Student: The target is a pentapeptide repeat-containing protein from Burkholderia: MEGADLSRLDLRGVRFERGALAEASFVGATLAQTAWIRCRARQTSFASADLEDARFQSCDLHDTNRRRSKLGSWCFDECHQNR

The starting antibody Fv is: VH: DVQLQESGPSLVKPSQTLSLTCSVTGDPIGIVIWSWIRKFPGNRLEYMGYVFFTGETNYNPSLKSRISITRDTSKNQYYLDLNSVTTEDTATYYCANYIGEYWGQGTLVTVSA VL: DIVLTQSPATLSVTPGNSVSLSCRASQSVGKLLHWYQQKSHESPRLLIKFANELASGIPSRFSGSGSGTDFTLSINSVETEDFGMYFCQQTDDGTGTFGGGTKLEIK

The two are predicted to dock like this:
């Protein structure tokens, strides 16, 4: 899925496990209640995405774009971000 | 305006591999996840699993040791392989998108000696 | 494993009356619960997605409600074309489990 364009898709509840998602686009996607497990999502865009109740576990989220996204009750566990 | 059609054998012997094809026509833009579902005699539905257009899969744990779902995006075809079948695998098999607005017509597969 | 229990197993109704069908999940599935209709010799037809969203082309006499563990499909003023099987499906854990179904039949 690296560089894949998944923008504006309705993917609610989808499980992404060990996803190679670097530079993928989820711009404007509906991602509520998604699960992201051990994903490599460096430089992935979630701009304007709905991530309400999404869960991220053991993910690489460095340099992700989250501008104007709906984050609601984010649950991050053992993830790596810009720090 | 998407159409799905299952194809493959209607009779398979026990211990063999059941192999089915889902052919997708029309405009599947925005549909990125494709599923296989089966209906047993007695009206019980079982979700078998799905594949992303990029090839990643998620399988029903009850089938995980026997199931393979693959795709050929150049042909707009999605495939089901179920290994080591028994008479309990007799069912009508459907392909559909993830949360199934689009379904194939279904194909009855009978597993019999 | 998430188990979906549908009740009643069979529901008899006179056309023109309204009915409610129940689906109960063994653990919370949030709003990731979908309803299908299947008539004899037909493929399943999506009615309601994500607990309460009417699918494209489905008459407004169908509606869904609930979240978490308790879900209801309502049919206002049942029409003769509505008789058949109704299934719920959850998609919260990747297994896509279906309920056992409710048969809606003419009284």
């Amino acid at each position: 899925m690296e560089g894949a364009d998944l923008s504006r898709l309705d993917l609610r509840g989808v499980r992404f496990e060990r996803g190679a998602l670097a530079e993928a686009s989820f711009v404007g996607a509906t991602l509520a209640q998604t699960a992201w497990i051990r994903c490599r999502a460096r430089q992935t865009s979630f701009a304007s995405a709905d991530l309400e109740d999404a869960r991220f576990q053991s993910c690489d989220l460095h340099d992700t774009n989250r501008r104007r996204s709906k984050l609601g009750s984010w649950c991050f566990d053992e993830c790596h971000q810009n720090r | 305006d998407v159409q799905l059609q299952e194809s493959g054998p209607s009779l398979v012997k026990p211990s063999q591999t059941l192999s089915l094809t889902c052919s997708v026509t029309g405009d599947p833009i925005g549909i990125v996840i494709w599923s296989w579902i089966r209906k047993f005699p007695g009206n019980r539905l079982e979700y078998m699993g799905y594949v992303f257009f990029t090839g990643e899969t998620n399988y029903n744990p009850s089938l995980k040791s026997r199931i393979s779902i693959t795709r050929d995006t150049s042909k707009n075809q999605y495939y089901l392989d179920l290994n080591s079948v028994t008479t309990e695998d007799t069912a009508t098999y459907y392909c559909a998108n993830y949360i199934g607005e689009y379904w194939g017509q279904g194909t009855l597969v009978t597993v019999s000696a | 494993d998430i188990v979906l229990t549908q009740s009643p197993a069979t529901l008899s109704v006179t056309p023109g009356n309204s009915v409610s069908l129940s689906c109960r999940a063994s653990q919370s599935v949030g709003k990731l619960l979908h309803w299908y209709q299947q008539k004899s010799h037909e493929s399943p037809r999506l009615l309601i997605k994500f607990a309460n969203e009417l699918a494209s082309g489905i008459p407004s006499r169908f509606s869904g409600s609930g979240s978490g563990t308790d879900f209801t499909l309502s049919i206002n003023s049942v029409e003769t074309e509505d008789f058949g099987m109704y299934f719920c499906q959850q998609t919260d854990d990747g297994t896509g489990t279906f309920g056992g179904g409710t048969k809606l039949e003419i009284k």

All structures and binding effects here are computed, and none has been tested experimentally.

With heavy (H:) and light (L:) chains each numbered sequentially, how does the variant with H:F53P, H:E56D, L:F50S and L:E53A compare with the start?

Tutor: Its predicted affinity falls far short. Originally, H:Phe53 and H:Glu56 rest on the target's Leu6 and Met1, L:Phe50 lies against its Asp10 and Arg12, and L:Glu53 forms a salt bridge with that arginine. Two rings and a charge partner go at once, and no reliable binding position emerges.

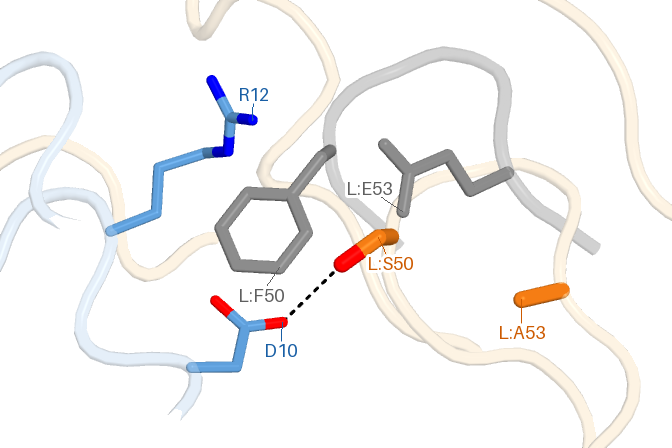
L:F50S and L:E53A beside target Asp10 and Arg12, with old side chains gray, new ones orange and target residues blue. Each close-up shows one of several predicted models, with close polar atoms joined by dashes; the text goes by what most predictions agree on, which may be fewer bonds.

Student: Are L:G30N and L:E53D favourable?

Tutor: No, they are predicted to be unfavourable. The shorter L:Asp53 still pairs with the target's Arg12, while L:Asn30 loses glycine's faint touch on target Gln33. These small differences hardly explain the decline.

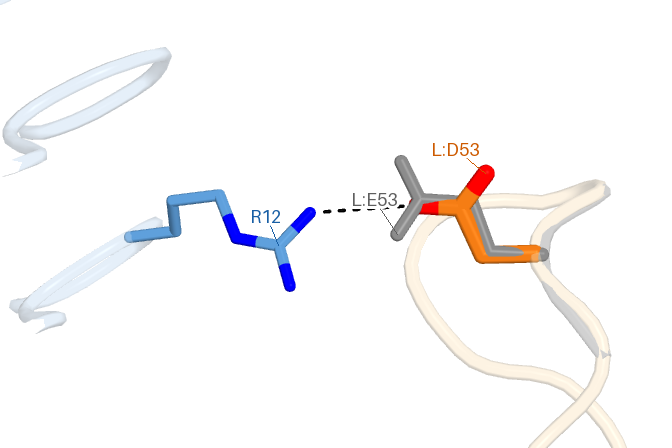
L:E53D near target Arg12, with the old binder overlaid on the new pose.

Student: Up, down or flat after H:F52G, H:Y98H, L:L32K and L:E53M?

Tutor: Predicted binding is far down, with no dependable pose. H:Phe52 had covered the target's Met1, Val14 and Phe16, H:Tyr98 its Val14, and L:Leu32 its Arg12, Gly13 and Gln33. Glycine strips away hydrophobic surface, and adding lysine near Arg12 while removing the partner glutamate may cause repulsion.

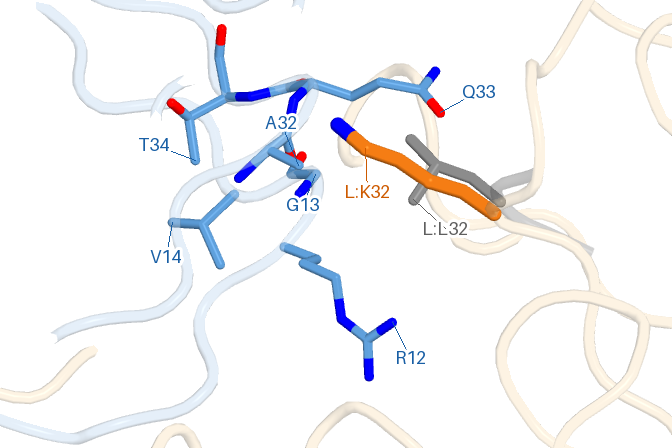
L:L32K overlaid on the earlier pose, near target Arg12, Gly13, Val14 and Gln33.

Student: Would H:N58I and L:T91H disrupt binding?

Tutor: No, they enhance predicted binding and both carry forward. In CDR-H2, H:Asn58 only grazed the target's Arg15, whereas isoleucine lies against Arg15 and Glu17, whose carbon stems can suit a nonpolar neighbour. L:His91 brushes target Gly13 as threonine did. H:Tyr98 also gains hydrogen bonds to the target backbone at Arg12, Gly13 and Val14. Neither substitution can be credited alone.

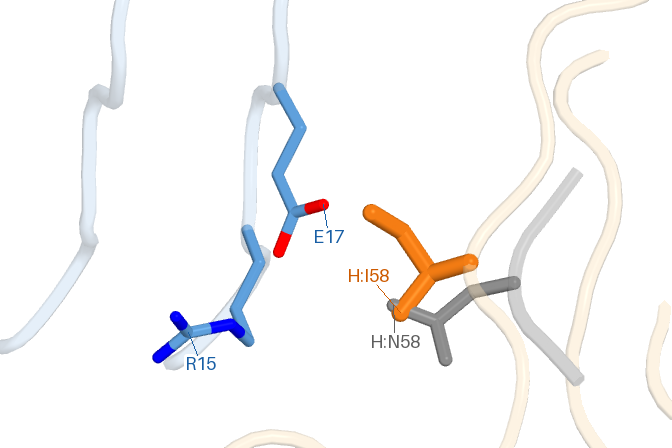
H:N58I beside target Arg15 and Glu17.

Student: Do H:T54H and H:Y98P disrupt association?

Tutor: Yes, severely in the prediction, which finds no convincing complex. H:Thr54 had rested on the target's Met1. Proline in CDR-H3 has neither tyrosine's reach nor a hydrogen-bond donor, so it probably cannot hold the target's Arg12–Val14 backbone.

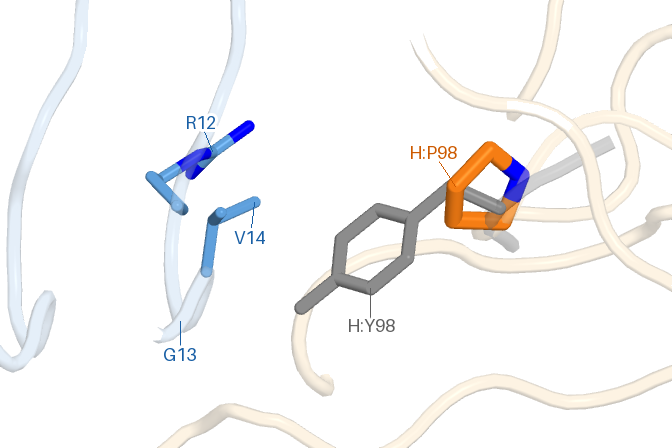
H:Y98P beside target Arg12, Gly13 and Val14.

Student: How do H:V32M, L:V29I, L:E53Q and L:D93N compare with the best design so far?

Tutor: They fall far short in predicted affinity, leaving the pose uncertain. Beforehand, H:Val32 meets the target's Leu9, the L:Val29 backbone bonds to its Gln33, and L:Asp93 skims its Arg15. Glutamine cannot replace the L:Glu53 salt bridge, and neutralising two acids near target arginines may cost attraction.

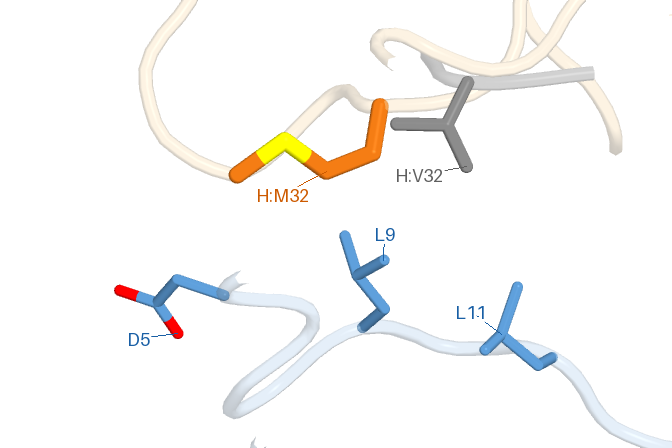
H:V32M near target Asp5, Leu9 and Leu11.

Student: Are H:V32I and H:Y50E favourable?

Tutor: No, the prediction is strongly unfavourable. H:Ile32 contacts the target's Leu11 instead of Leu9. H:Tyr50 had hydrogen-bonded to the backbone of target Arg15, but glutamate finds no lasting partner. H:Phe53 picks up target Met1 as H:Phe52 and H:Glu56 lose it, suggesting that CDR-H2 sits differently.

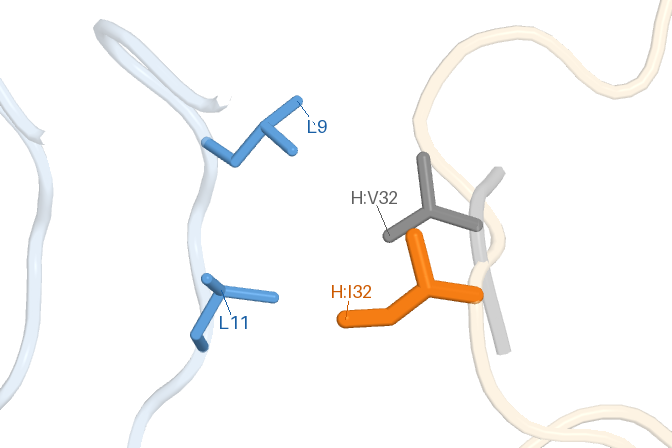
H:V32I beside target Leu9 and Leu11.

Student: Which way does binding go with H:I58Y and H:Y98W?

Tutor: Down, by prediction. H:Tyr58 gives up isoleucine's contacts with the target's Arg15 and Glu17. H:Trp98 still covers target Val14 but keeps only the backbone bond to Arg12, perhaps because its ring NH cannot both donate and accept as a hydroxyl can.

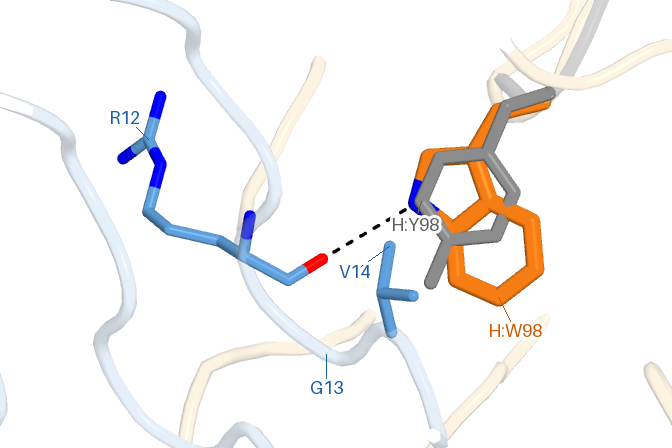
H:Y98W beside target Arg12, Gly13 and Val14.

Student: Would H:F52I and H:E56I disrupt binding?

Tutor: No, predicted binding improves and both are kept. H:Ile52 retains the target's Phe16 while releasing Met1 and Val14. H:Glu56 had lain against target Met1 and bonded to its backbone; isoleucine instead meets Phe16, Gly19 and Leu21. Two branched nonpolar side chains plausibly suit this greasy patch better than a ring and an acid.

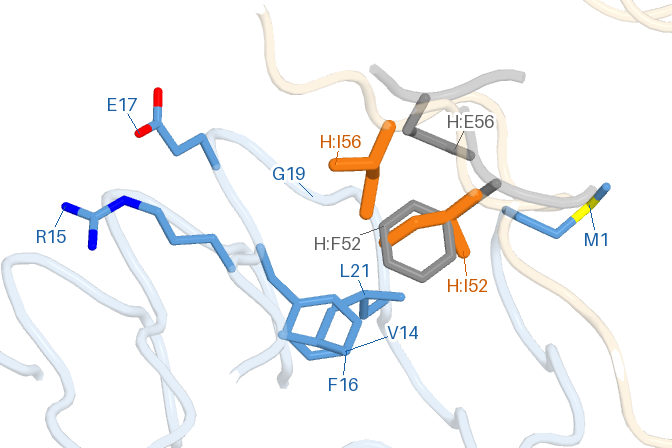
H:F52I and H:E56I near target Met1, Val14, Phe16, Gly19 and Leu21.

Student: Do H:I58Q, H:Y98W, L:K31N and L:F50S disrupt association?

Tutor: Yes, predicted association is badly disrupted. H:Gln58 keeps the target's Arg15 but loses Glu17, H:Trp98 again misses the Gly13 and Val14 backbone, and L:Asn31 loses the main-chain bond to Gln33. L:Ser50 hydrogen-bonds to target Arg12 instead of packing against it, and L:Lys49 now sits near that like charge. A new salt bridge from L:Asp93 to target Arg15 apparently cannot compensate.

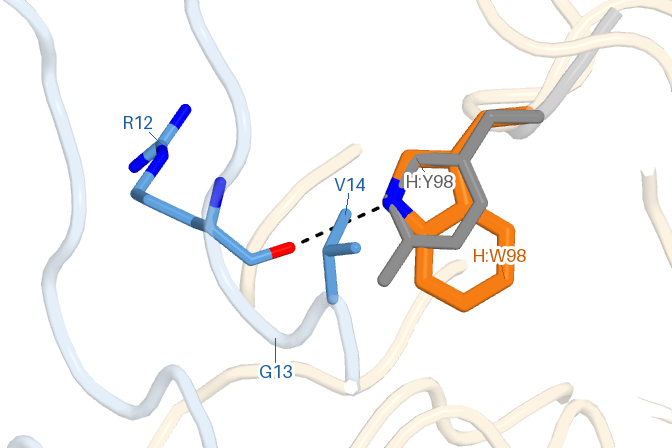
H:Y98W with target Arg12, Gly13 and Val14.

Student: How do H:G30E, L:V29M, L:F50H and L:D93T compare with the best design so far?

Tutor: Their predicted affinity is far lower. H:Glu30, L:Met29 and L:Thr93 lose marginal contacts with the target's Leu9, Gln33 and Arg15, respectively. L:His50 keeps a ring against target Arg12 and adds a hydrogen bond. However, H:Tyr98 loses its bond to that arginine's backbone and H:Ile56 leaves target Leu21, so the cost may lie away from the substitutions.

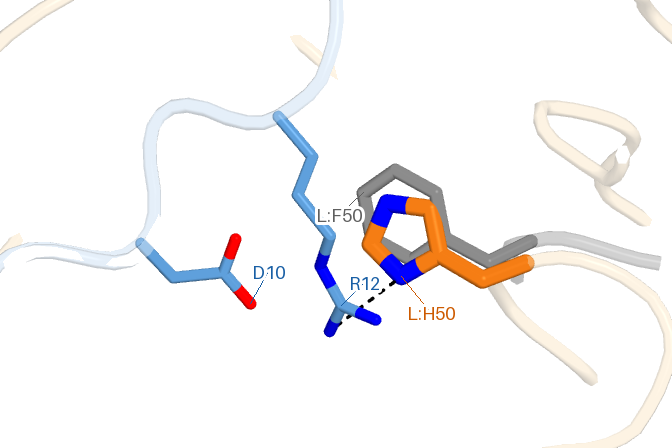
L:F50H beside target Asp10 and Arg12.

Student: Are H:I56F and L:N52D favourable?

Tutor: No, they are predicted to be very unfavourable. H:Phe56 abandons the target's Phe16 and Leu21 for the more polar Glu17–Gly19 stretch, perhaps because a ring fits poorly where isoleucine sits. L:Asp52, like the asparagine it replaces, has no stable target contact, though its charge could matter.

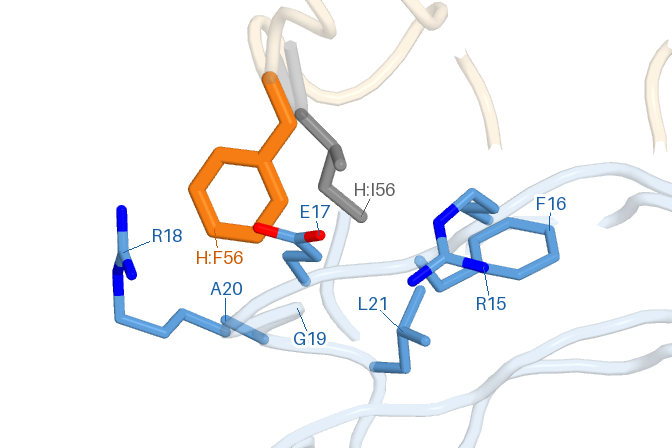
H:I56F near target Phe16, Glu17, Arg18, Gly19 and Leu21.

Student: Up, down or flat after H:I29R, H:T54V, H:I58N and L:D92G?

Tutor: Up in the prediction, and all four carry forward. H:Val54 stays on the target's Met1, trading threonine's hydroxyl for a methyl that may suit methionine better, and H:Tyr50 gains packing on target Val14. Yet the restored H:Asn58 keeps only target Arg15, L:Gly92 loses a hydrogen bond to target Gln33, and neither residue at H:29 engages the target. The contacts explain this gain only partly.

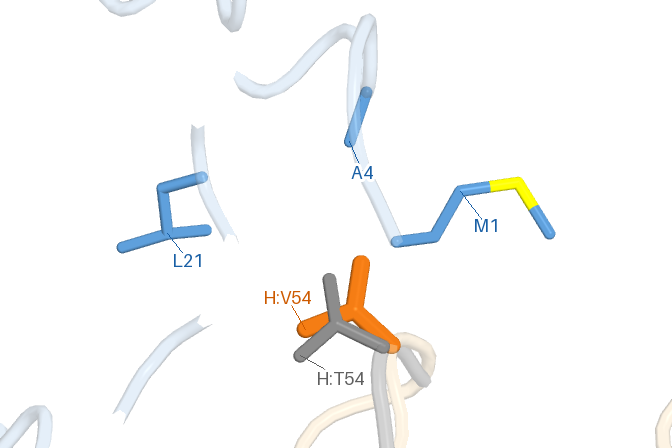
H:T54V near target Met1, Ala4 and Leu21.

Student: Would H:I33V, H:I52F, H:N58Y and L:G30K disrupt binding?

Tutor: Yes, predicted binding suffers heavily. The shorter H:Val33 leaves the target's Val14, and H:Tyr58 loses its Arg15. H:Phe52 adds target Leu6 and Leu11 to Phe16, but H:Ile56 loses Leu21. L:Lys30 packs against target Gln33 and forms a salt bridge with target Asp53, while the backbone bonds from L:Val29 and L:Lys31 to Gln33 disappear. The new contacts seem to come at the expense of the established fit.

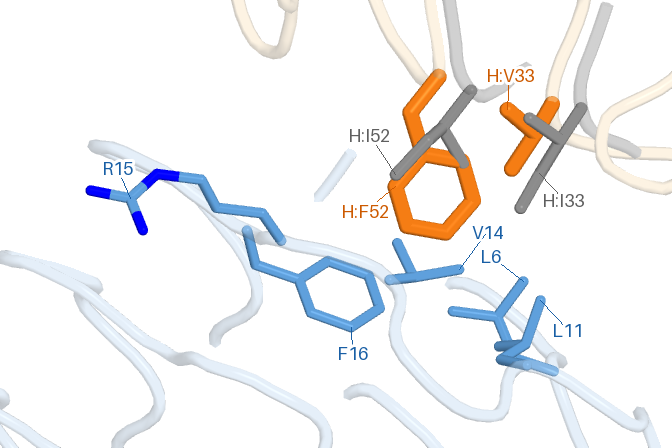
H:I52F and H:I33V near target Leu6, Leu11, Val14 and Phe16.

Student: Do H:G30S and H:Y98L disrupt association?

Tutor: Yes, predicted association weakens. H:Ser30 loses only a glancing contact with the target's Leu9. H:Leu98 scarcely reaches target Val14 and has no polar group to bond with the Arg12–Val14 backbone, making it the likelier cause.

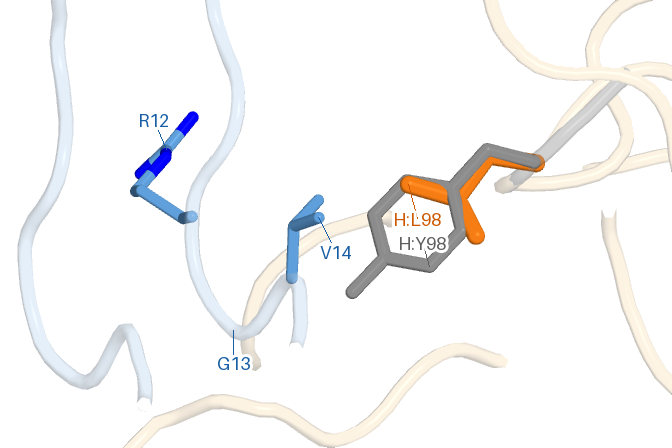
H:Y98L beside target Arg12, Gly13 and Val14.

Student: How do L:L32F and L:F50W compare with the best design so far?

Tutor: They fall well below it in predicted affinity. L:Phe32 keeps the target's Gly13 and Gln33 but loses Arg12, while L:Trp50 stays against that arginine. The CDR-L1 backbone bonds to Gln33 vanish, as does the H:Tyr98 bond to target Val14. The extra bulk may nudge the target out of position.

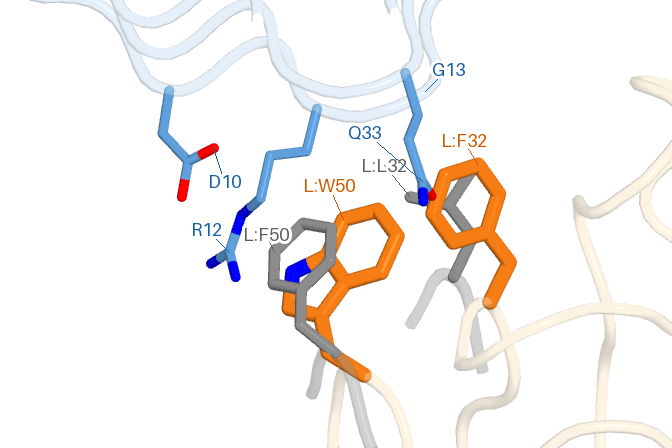
L:L32F and L:F50W near target Asp10, Arg12, Gly13 and Gln33.

Student: Are H:G30S, H:I52D, H:Y98W and L:G30K favourable?

Tutor: No, they are strongly unfavourable by prediction. H:Asp52 leaves the target's Phe16, as might be expected of a charge at a hydrophobic patch, and H:Ile56 loses Phe16 and Leu21. H:Trp98 covers target Val14 without any backbone bonds. H:Ser30 slips off target Leu9, while L:Lys30 leans on target Gln33. H:Arg29 bonds to the backbone of target Ser7 but approaches the like-charged Arg8.

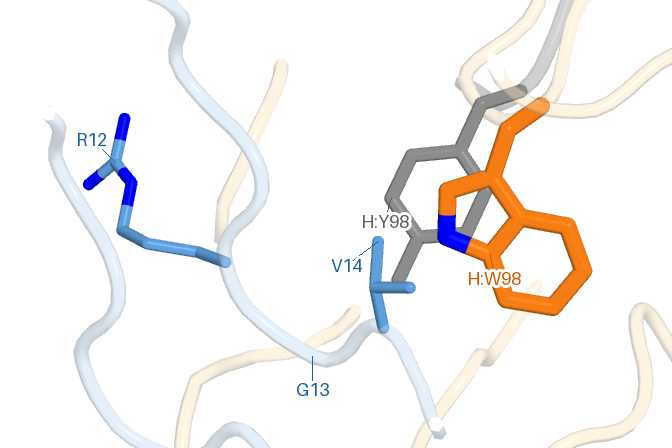
H:Y98W near target Arg12, Gly13 and Val14.

Student: Which design is best overall?

Tutor: The one from round 13, predicted to bind far better than the start. It carries H:I29R, H:F52I, H:T54V, H:E56I, L:T91H and L:D92G, with H:58 back at asparagine.

Its sequence is: VH: DVQLQESGPSLVKPSQTLSLTCSVTGDPRGIVIWSWIRKFPGNRLEYMGYVIFVGITNYNPSLKSRISITRDTSKNQYYLDLNSVTTEDTATYYCANYIGEYWGQGTLVTVSA VL: DIVLTQSPATLSVTPGNSVSLSCRASQSVGKLLHWYQQKSHESPRLLIKFANELASGIPSRFSGSGSGTDFTLSINSVETEDFGMYFCQQHGDGTGTFGGGTKLEIK

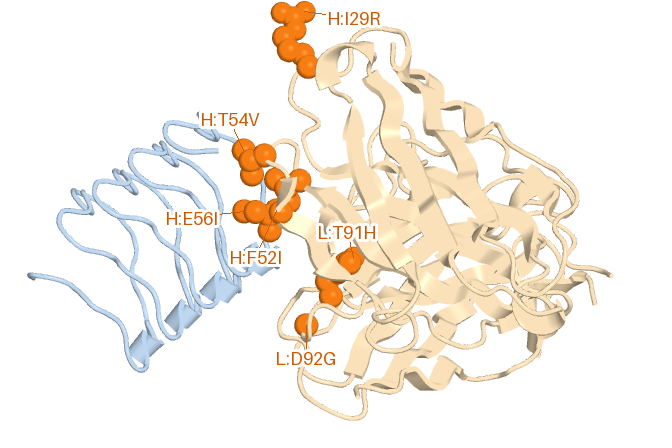
The final complex, with the target pale blue, the binder pale orange and side chains that differ from the start as orange spheres.

Student: What does this target want from a binder?

Tutor: No substitution appears alone, so individual preferences are inferences. The predictions favor H:Tyr98 bonding to the target's Arg12–Val14 backbone and H:Tyr50 to that of Arg15, with both tyrosines and H:Ile33 packing on Val14.

They also favor branched nonpolar side chains on the target's hydrophobic residues: H:Ile52 and H:Ile56 at Phe16 and Leu21, H:Val54 at Met1, and H:Val32 at Leu9, alongside H:Phe53 at Leu6. H:58 accommodates asparagine or isoleucine beside target Arg15. L:Leu32, L:Phe50 and the acidic L:Glu53 surround target Arg12, while the CDR-L1 backbone holds target Gln33.

The predictions argue against replacing either tyrosine, losing the L:Glu53 charge, putting an acid at H:52, or adding bulkier rings at H:56, H:58, L:32 or L:50. They give no reason to pursue a new salt bridge or hydrogen bond at the expense of the existing backbone bonds and hydrophobic fit.